# Nanobody mutations at the surface of a DUF1364 protein

The nanobody covers a mixed patch on a DUF1364 domain-containing protein from Ralstonia mannitolilytica. A cysteine-bearing loop lies beside helices that present acidic, basic and aromatic side chains. All structures here are computed, and each effect on binding reflects a prediction model's assessment of the interface, not a measurement.

Target sequence: MTYRDRKLLSVIHELPCMNCGIHGMTQAAHRNEGKGMGIKTSDALVAALCVDCHRELDSGKNWLREERRDFWNRMYVKTMQQLIERGLIEVAK

Starting nanobody: QVQLQESGGGLVQAGGSLRLSCAASAANFDLFNMGWYRQAPGKERAAAAAAFRSGGTGAADSVKGRFTISRDNAKNTVYLQMNSLKPEDTAVYYCAAQKDIRSGEWYWGQGTQVTVSS

Co-folded model of the target and the binder:
């Protein structure tokens, strides 16, 4: 069973876009690497991107698969740092 | 290469307005996402507004309703109209450009000082 967490996805909307820094339309951009498995990727694997940066990632022409992976990974690292440093997620207990 | 030059900064009283301009020397300016970022003394540089190559725009929550970004692709220029200025808007304002979000590379101007007196 793939991890699902609606509460986590909702707090992503509170972050600025990890690429451009703009607030207001931040979306949870799931990792796309699990597509071939027939299962939507984990909600734990989301990057905070505004509508425009997310669209570029998903629909940008002439991107190599490695380029999409590298960009998403960089945004994910920033997202996790912000979630923890802002106290939006905590270590249990 | 991309070179960016800001202008329009200065001293203004609280409640006043300023309009910043950024002239870009770039081939294919319309392919760039453009933004205004600011750095107040002792703080990290933060986004103020963005004008995306798709035509979308965005602004930081702290300036929404007061700052408006626009761009003129024919003149290779991006603008920031700043209204209802507050002392906390005092900062160096930087024009920034990103042609290809894949690389994460940003081009930056030299900055223009905006000082808002109370």
């Amino acid at each position: 069973m793939t991890y699902r967490d609606r509460k986590l996805l909702s707090v992503i909307h509170e972050l600025p876009c990890m690429n451009c820094g703009i607030h207001g339309m931040t979306q949870a951009a799931h990792r796309n690497e699990g597509k071939g498995m027939g299962i939507k990727t984990s909600d734990a694997l989301v990057a905070a991107l505004c509508v425009d940066c997310h669209r570029e990632l998903d629909s940008g022409k002439n991107w190599l698969r490695e380029e999409r992976r590298d960009f998403w990974n960089r945004m994910y690292v920033k997202t996790m740092q912000q979630l923890i440093e802002r106290g939006l997620i905590e270590v249990a207990k | 290469q991309v070179q960016l030059q800001e202008s329009g900064g200065g001293l203004v009283q609280a409640g006043g307005s300023l309009r910043l301009s950024c002239a870009a020397s770039a081939a294919n300016f319309d392919l760039f996402n453009m933004g205004w970022y600011r750095q107040a003394p002792g703080k990290e540089r933060a986004a103020a507004a963005a004008a995306f190559r798709s035509g979308g725009t965005g602004a930081a929550d702290s300036v929404k309703g007061r700052f408006t970004i626009s761009r003129d692709n024919a003149k290779n220029t991006v603008y920031l109209q700043m209204n209802s200025l507050k002392p906390e808007d005092t900062a160096v304002y930087y024009c920034a450009a990103q042609k290809d979000i894949r690389s994460g590379e940003w081009y930056w101007g030299q900055g223009t000082q905006v000082t808002v007196s109370s």

Numbering runs sequentially along each chain and follows no antibody convention. In the starting design, the binder's framework and CDR2 meet the target's loop from Cys20 to His23. CDR2 also reaches target Asp52 and Glu56, while CDR3 spans target Asn19, Trp63, Glu67 and Phe71. Each candidate is built from, and compared with, the running best, initially the starting design.

## R53H/G56S/G104R

Predicted binding is essentially unchanged by R53H/G56S/G104R, so the starting design stays. Binder His53 gives up arginine's salt bridge to target Glu56, while binder Ser56 adds a hydrogen bond to target Asp52. In CDR3, Arg104 pairs with target Asp70 but lies close to the like charge of target Arg74. These effects may cancel.

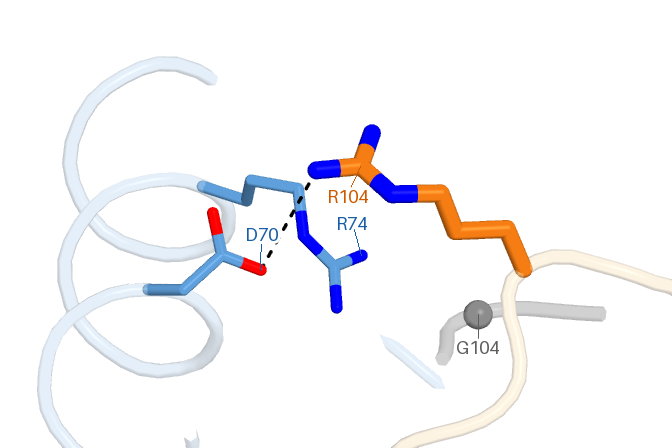
G104R beside target Asp70 and Arg74, with the old side chain gray, the new one orange and target residues blue. In every panel, a dashed line is a polar contact in that particular model; the discussion ignores those that don't recur across predictions.

## G58F

G58F reduces predicted binding and is dropped. The CDR2 glycine only grazes target Ile22, whereas phenylalanine rests against target Ile22, Met25 and Asp52. However, framework Asp61 loses contact with target His23, suggesting that the bulky ring shifts the surrounding fit.

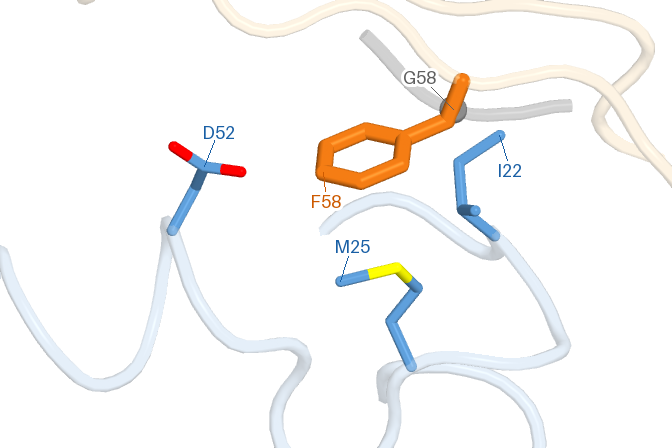
G58F with target Ile22, Met25 and Asp52.

## Q98N

Q98N causes a large predicted loss and is discarded. Binder Gln98, in CDR3, hydrogen-bonds to target Asn19; with asparagine, the model finds no reliable binding arrangement. The amide is retained on a side chain one carbon shorter, so reach probably matters.

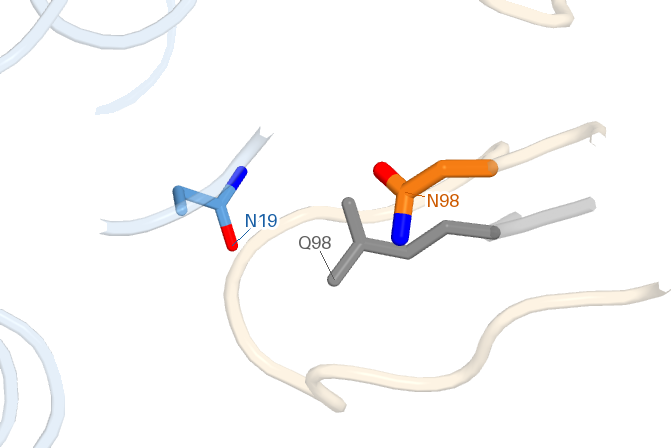
Q98N with target Asn19.

## I101M/W106L

The I101M/W106L candidate is less likely to bind, by the model, and is not kept. Binder Met101 retains isoleucine's contacts with target Glu56, Trp63 and Phe71 and extends to Asn19, Cys53 and Leu57. Binder Leu106 loses tryptophan's packing against target Cys20, the more plausible source of the loss.

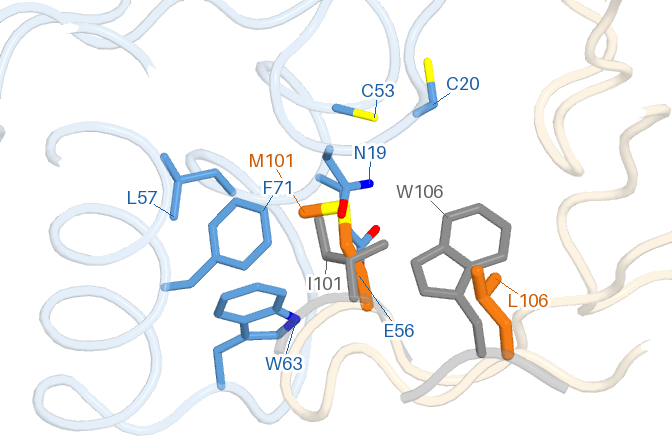
I101M/W106L with target residues including Cys20, Trp63 and Phe71.

## F52N/R53H/S54R/G58W

Predicted binding falls sharply with F52N/R53H/S54R/G58W, and the starting design remains. The complex is too uncertain to assign new contacts. These CDR2 mutations remove the ring lying on target Cys20, Cys50 and Asp52, and replace the partners of target Glu56 and Asp52. They also add bulk at binder position 58, and no single cause can be separated.

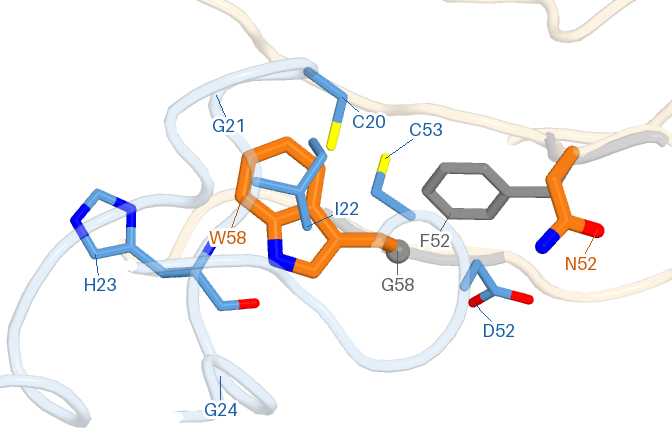
F52N and G58W laid onto the earlier design's pose, with target residues including Cys20, Ile22 and Asp52.

## F52K/R53N/I101F

F52K/R53N/I101F gives a large predicted loss and is set aside. The model cannot place this binder confidently. Lysine replaces the ring on target Cys20, asparagine cannot form a salt bridge with target Glu56, and phenylalanine may crowd target Trp63 and Phe71. Any of these could contribute.

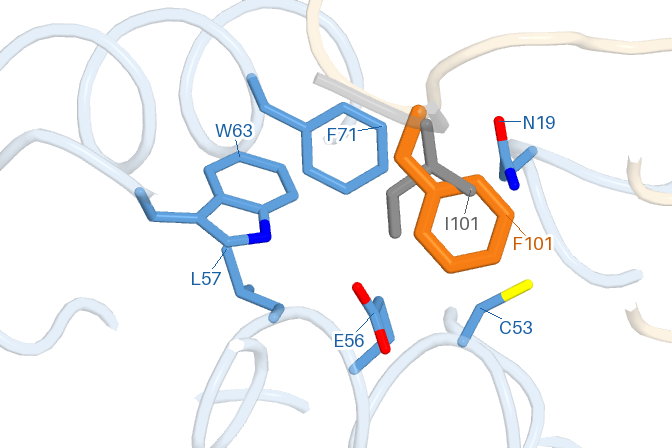
I101F with target residues including Glu56, Trp63 and Phe71.

## F52N/A59T/Q98L

With F52N/A59T/Q98L, the binder is far less likely to bind, by the model, so none is retained. No dependable pose emerges. Binder Ala59 is peripheral to target Ile22 and His23. Likelier causes are the missing Phe52 ring and leucine's inability to hydrogen-bond to target Asn19.

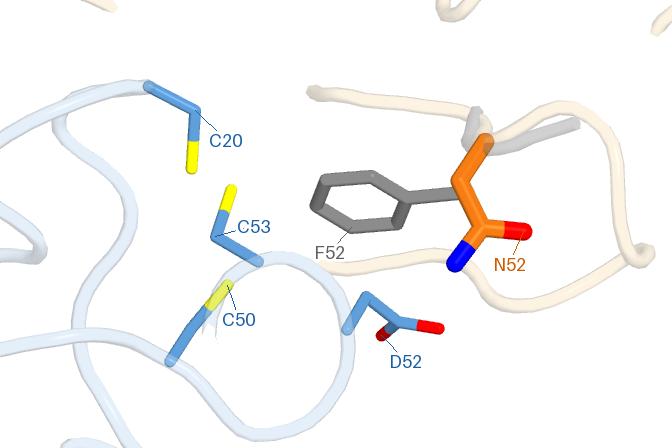
F52N laid onto the earlier design's pose, with target Cys20, Cys50, Asp52 and Cys53.

## R53N/R102Y

R53N/R102Y greatly reduces predicted binding and is dropped. In the running best, binder Arg102 lies against target Trp63, pairs with Glu67 and hydrogen-bonds to the Asn62 backbone. Binder Arg53 pairs with target Glu56. Removing both positive charges may leave the acidic surface without enough partners, though the uncertain pose prevents a direct check.

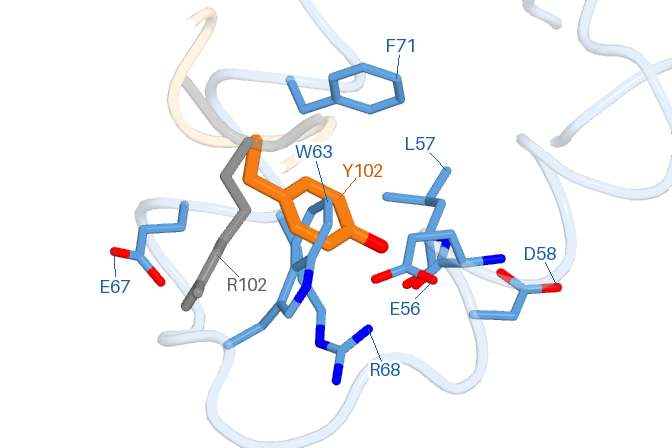
R102Y laid onto the earlier design's pose, with target residues including Trp63, Glu67 and Phe71.

## G58A/R102E/G104L

A large predicted loss follows G58A/R102E/G104L, and the running best stands. The binding geometry is unresolved. Binder Glu102 puts a negative charge where arginine pairs with target Glu67, making repulsion a reasonable explanation. The two glycine replacements may also contribute.

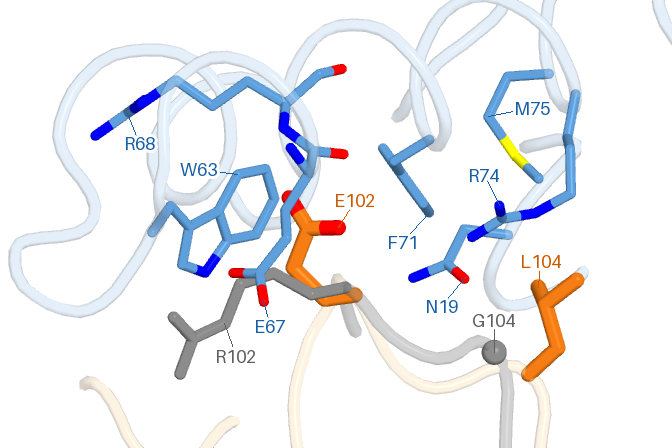
R102E/G104L with target residues including Trp63, Glu67 and Arg74.

## R102Y/S103P

R102Y/S103P leaves predicted binding about level and is not adopted. Binder Tyr102 loses the salt bridge but packs against target Trp63, Glu67, Asp70 and Phe71, and hydrogen-bonds to Asp70. Binder Pro103 has no stable contact where serine brushes target Arg74. Tyrosine is thus tolerated here, which points toward R53N in the earlier R53N/R102Y loss, unless proline compensates.

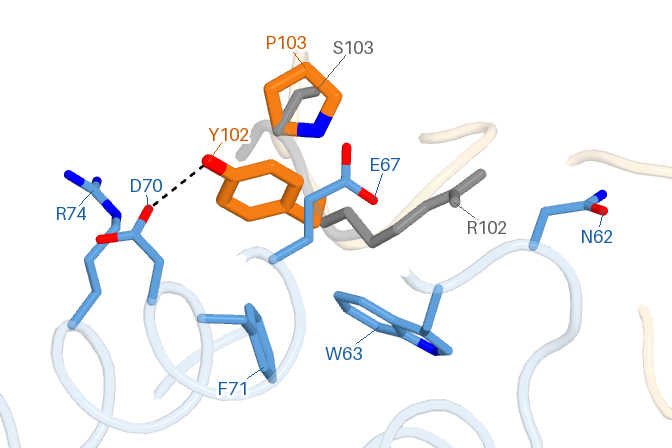
R102Y/S103P with target residues including Trp63, Glu67, Asp70 and Phe71.

## F52R/S54R/A59N/R102N

Predicted binding is strongly reduced by F52R/S54R/A59N/R102N, and the candidate is discarded. The model settles on no credible complex. The binder again lacks the Phe52 ring and Ser54's hydrogen bond to target Asp52. Its Asn102 offers neither arginine's charge nor tyrosine's broad surface for target Trp63 and Glu67.

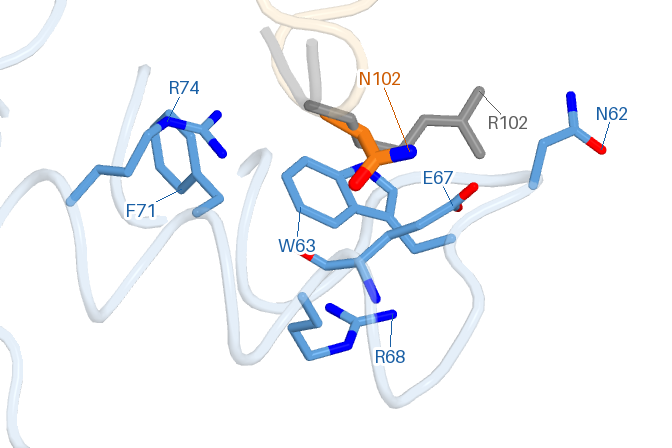
R102N with target residues including Asn62, Trp63 and Glu67.

## R53K

R53K improves predicted binding and becomes the running best. Binder Lys53 preserves the salt bridge to target Glu56 and also packs against it. Binder Ile101 gains contact with target Asn19, although binder Asp100 now sits near the like charge of Glu56. Lysine's slimmer end may fit better than arginine's while supplying the same charge.

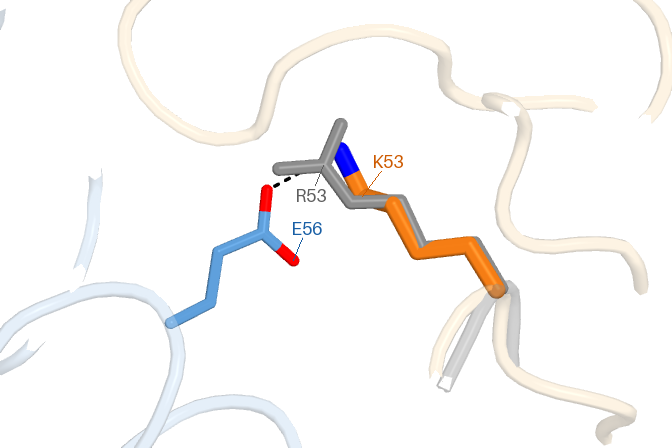
R53K with target Glu56.

## A50V/I101M

A50V/I101M yields a predicted gain, and both mutations are carried forward. In CDR2, Val50 keeps alanine's contact with target Ile22 and adds Cys20. Binder Met101 again reaches target Cys53 and Leu57. Target Glu56 loses a hydrogen bond from binder Asn33 but is relieved of nearby binder Asp100. Fuller nonpolar packing probably helps, though neither mutation is isolated. The result also strengthens the suspicion that W106L drives the earlier I101M/W106L loss.

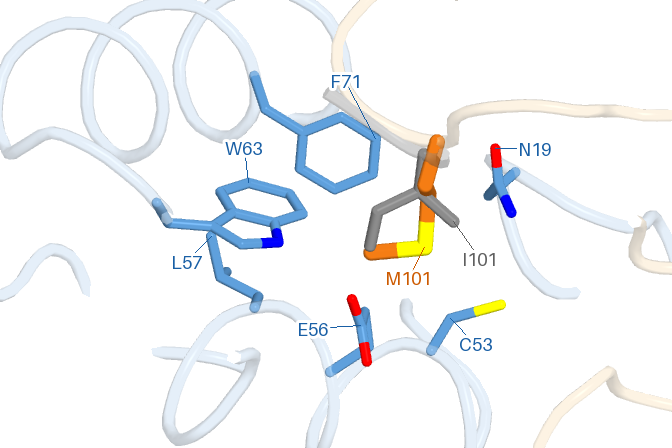
I101M with target residues including Cys53, Leu57, Trp63 and Phe71.

## F52G/W106M

F52G/W106M sharply lowers predicted binding and is not kept. Both aromatic side chains lie on target Cys20 in the running best, and neither replacement holds a consistent target contact. Packing by framework Tyr37 on target Cys20 and framework Ala47 on target Ile22 also disappears, as does the salt bridge from binder Lys53. The rings may therefore help seat the wider interface.

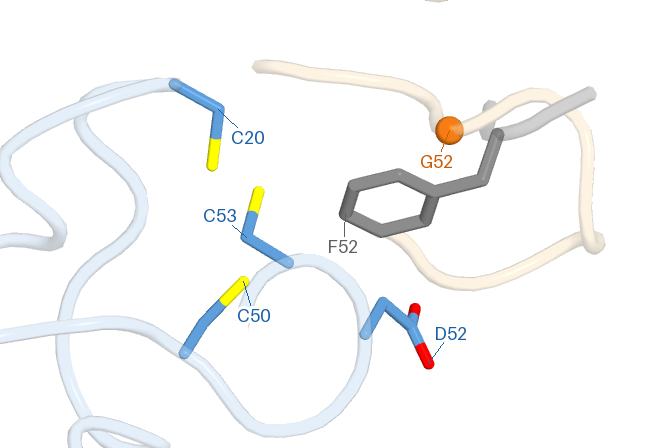
F52G with target Cys20, Cys50, Asp52 and Cys53.

## G56S/G58A/A59L/S103T

The G56S/G58A/A59L/S103T candidate is more likely to bind, by the model, and becomes the running best. Binder Ser56 hydrogen-bonds to target Asp52, and binder Ala58 rests on target Ile22 and Met25, residues the glycines only graze. Binder Leu59 and Thr103 remain marginal contacts, while binder Phe52 shifts from target Cys20 and Cys50 toward Cys53. The small additions at the former glycines plausibly account for the gain, but neither is tested alone.

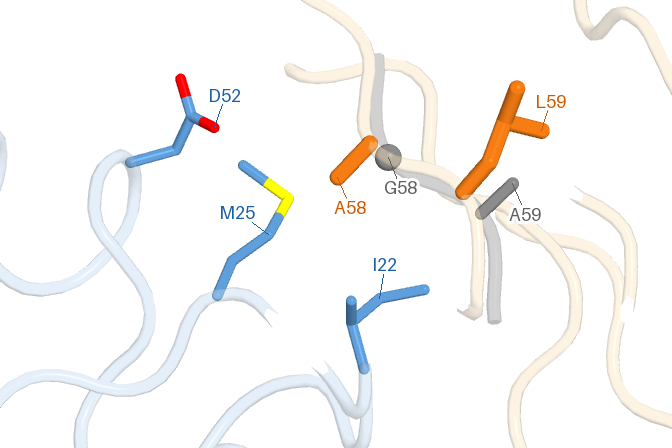
G58A/A59L with target Ile22, Met25 and Asp52.

## A58P/K99P/E105V

Predicted binding improves with A58P/K99P/E105V, and the running best takes all three. Binder Pro58 keeps alanine's packing on target Ile22 and Met25, while CDR3 positions 99 and 105 have no persistent target contact before or after. Binder Phe52 regains target Cys20, and binder Trp106 adds a hydrogen bond to the target's Asn19 backbone. The mutated residues' own contacts do not explain the gain; the prolines may favor a suitable loop shape.

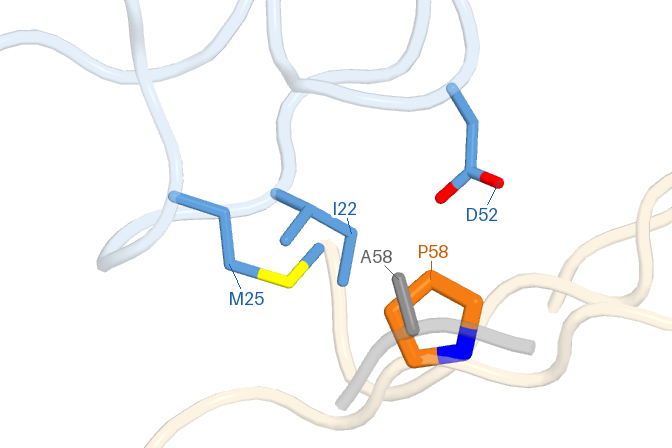
A58P with target Ile22, Met25 and Asp52.

## N28T/N33I/M101I/W106A

N28T/N33I/M101I/W106A produces a large predicted loss and is discarded. Neither CDR1 position engages the target consistently, and binder Ile101 retains methionine's contacts. Binder Ala106 loses tryptophan's packing on target Asn19 and Cys20 and its hydrogen bond, while binder Arg102 releases the target's Asn62 backbone. Removing the tryptophan is the likeliest cause, although indirect CDR1 effects remain possible.

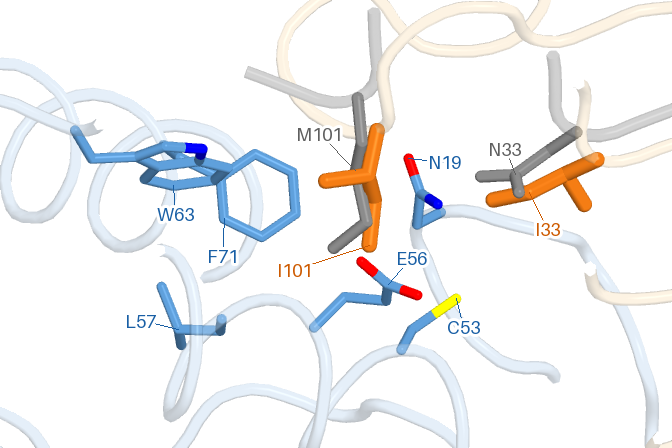
M101I and N33I with target residues including Asn19, Glu56, Trp63 and Phe71.

## The best design

The overall best carries A50V/R53K/G56S/G58P/A59L/K99P/I101M/S103T/E105V. Its predicted binding is greatly improved over the start, and its interface is modelled with confidence.

Final nanobody: QVQLQESGGGLVQAGGSLRLSCAASAANFDLFNMGWYRQAPGKERAAAAVAFKSGSTPLADSVKGRFTISRDNAKNTVYLQMNSLKPEDTAVYYCAAQPDMRTGVWYWGQGTQVTVSS

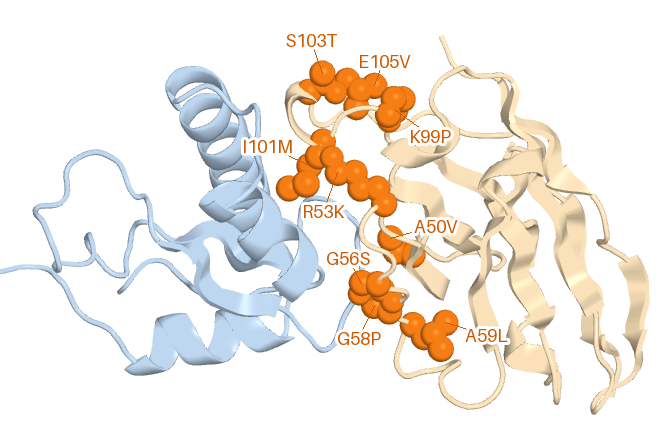
The whole final complex, with the target pale blue, the binder pale orange and side chains that differ from the start as orange spheres.

## What the target favors

Around the target's Asn19 to Met25 loop, the predictions favor aromatic cover from binder Phe52 and Trp106, supported by framework Tyr37 and Ala47. Every candidate replacing Phe52 or Trp106 shows a predicted loss, although each also carries other mutations. Binder position 98 favors glutamine, which reaches target Asn19. Compact nonpolar residues, valine at binder position 50 and alanine or proline at 58, suit target Ile22.

On the helical side, the predictions favor lysine at binder position 53 for target Glu56, and a hydrogen-bonding serine at binder position 56 for target Asp52. Binder position 101 suits an aliphatic side chain against target Trp63 and Phe71, with methionine in the best design. Binder position 102 suits arginine opposite target Glu67, with tyrosine tolerated alongside Pro103.

The predictions argue against shortening binder Gln98, removing the rings over target Cys20 or placing a bulky aromatic at binder position 58. Less directly, they disfavor asparagine at binder position 53 and a negative charge facing target Glu67.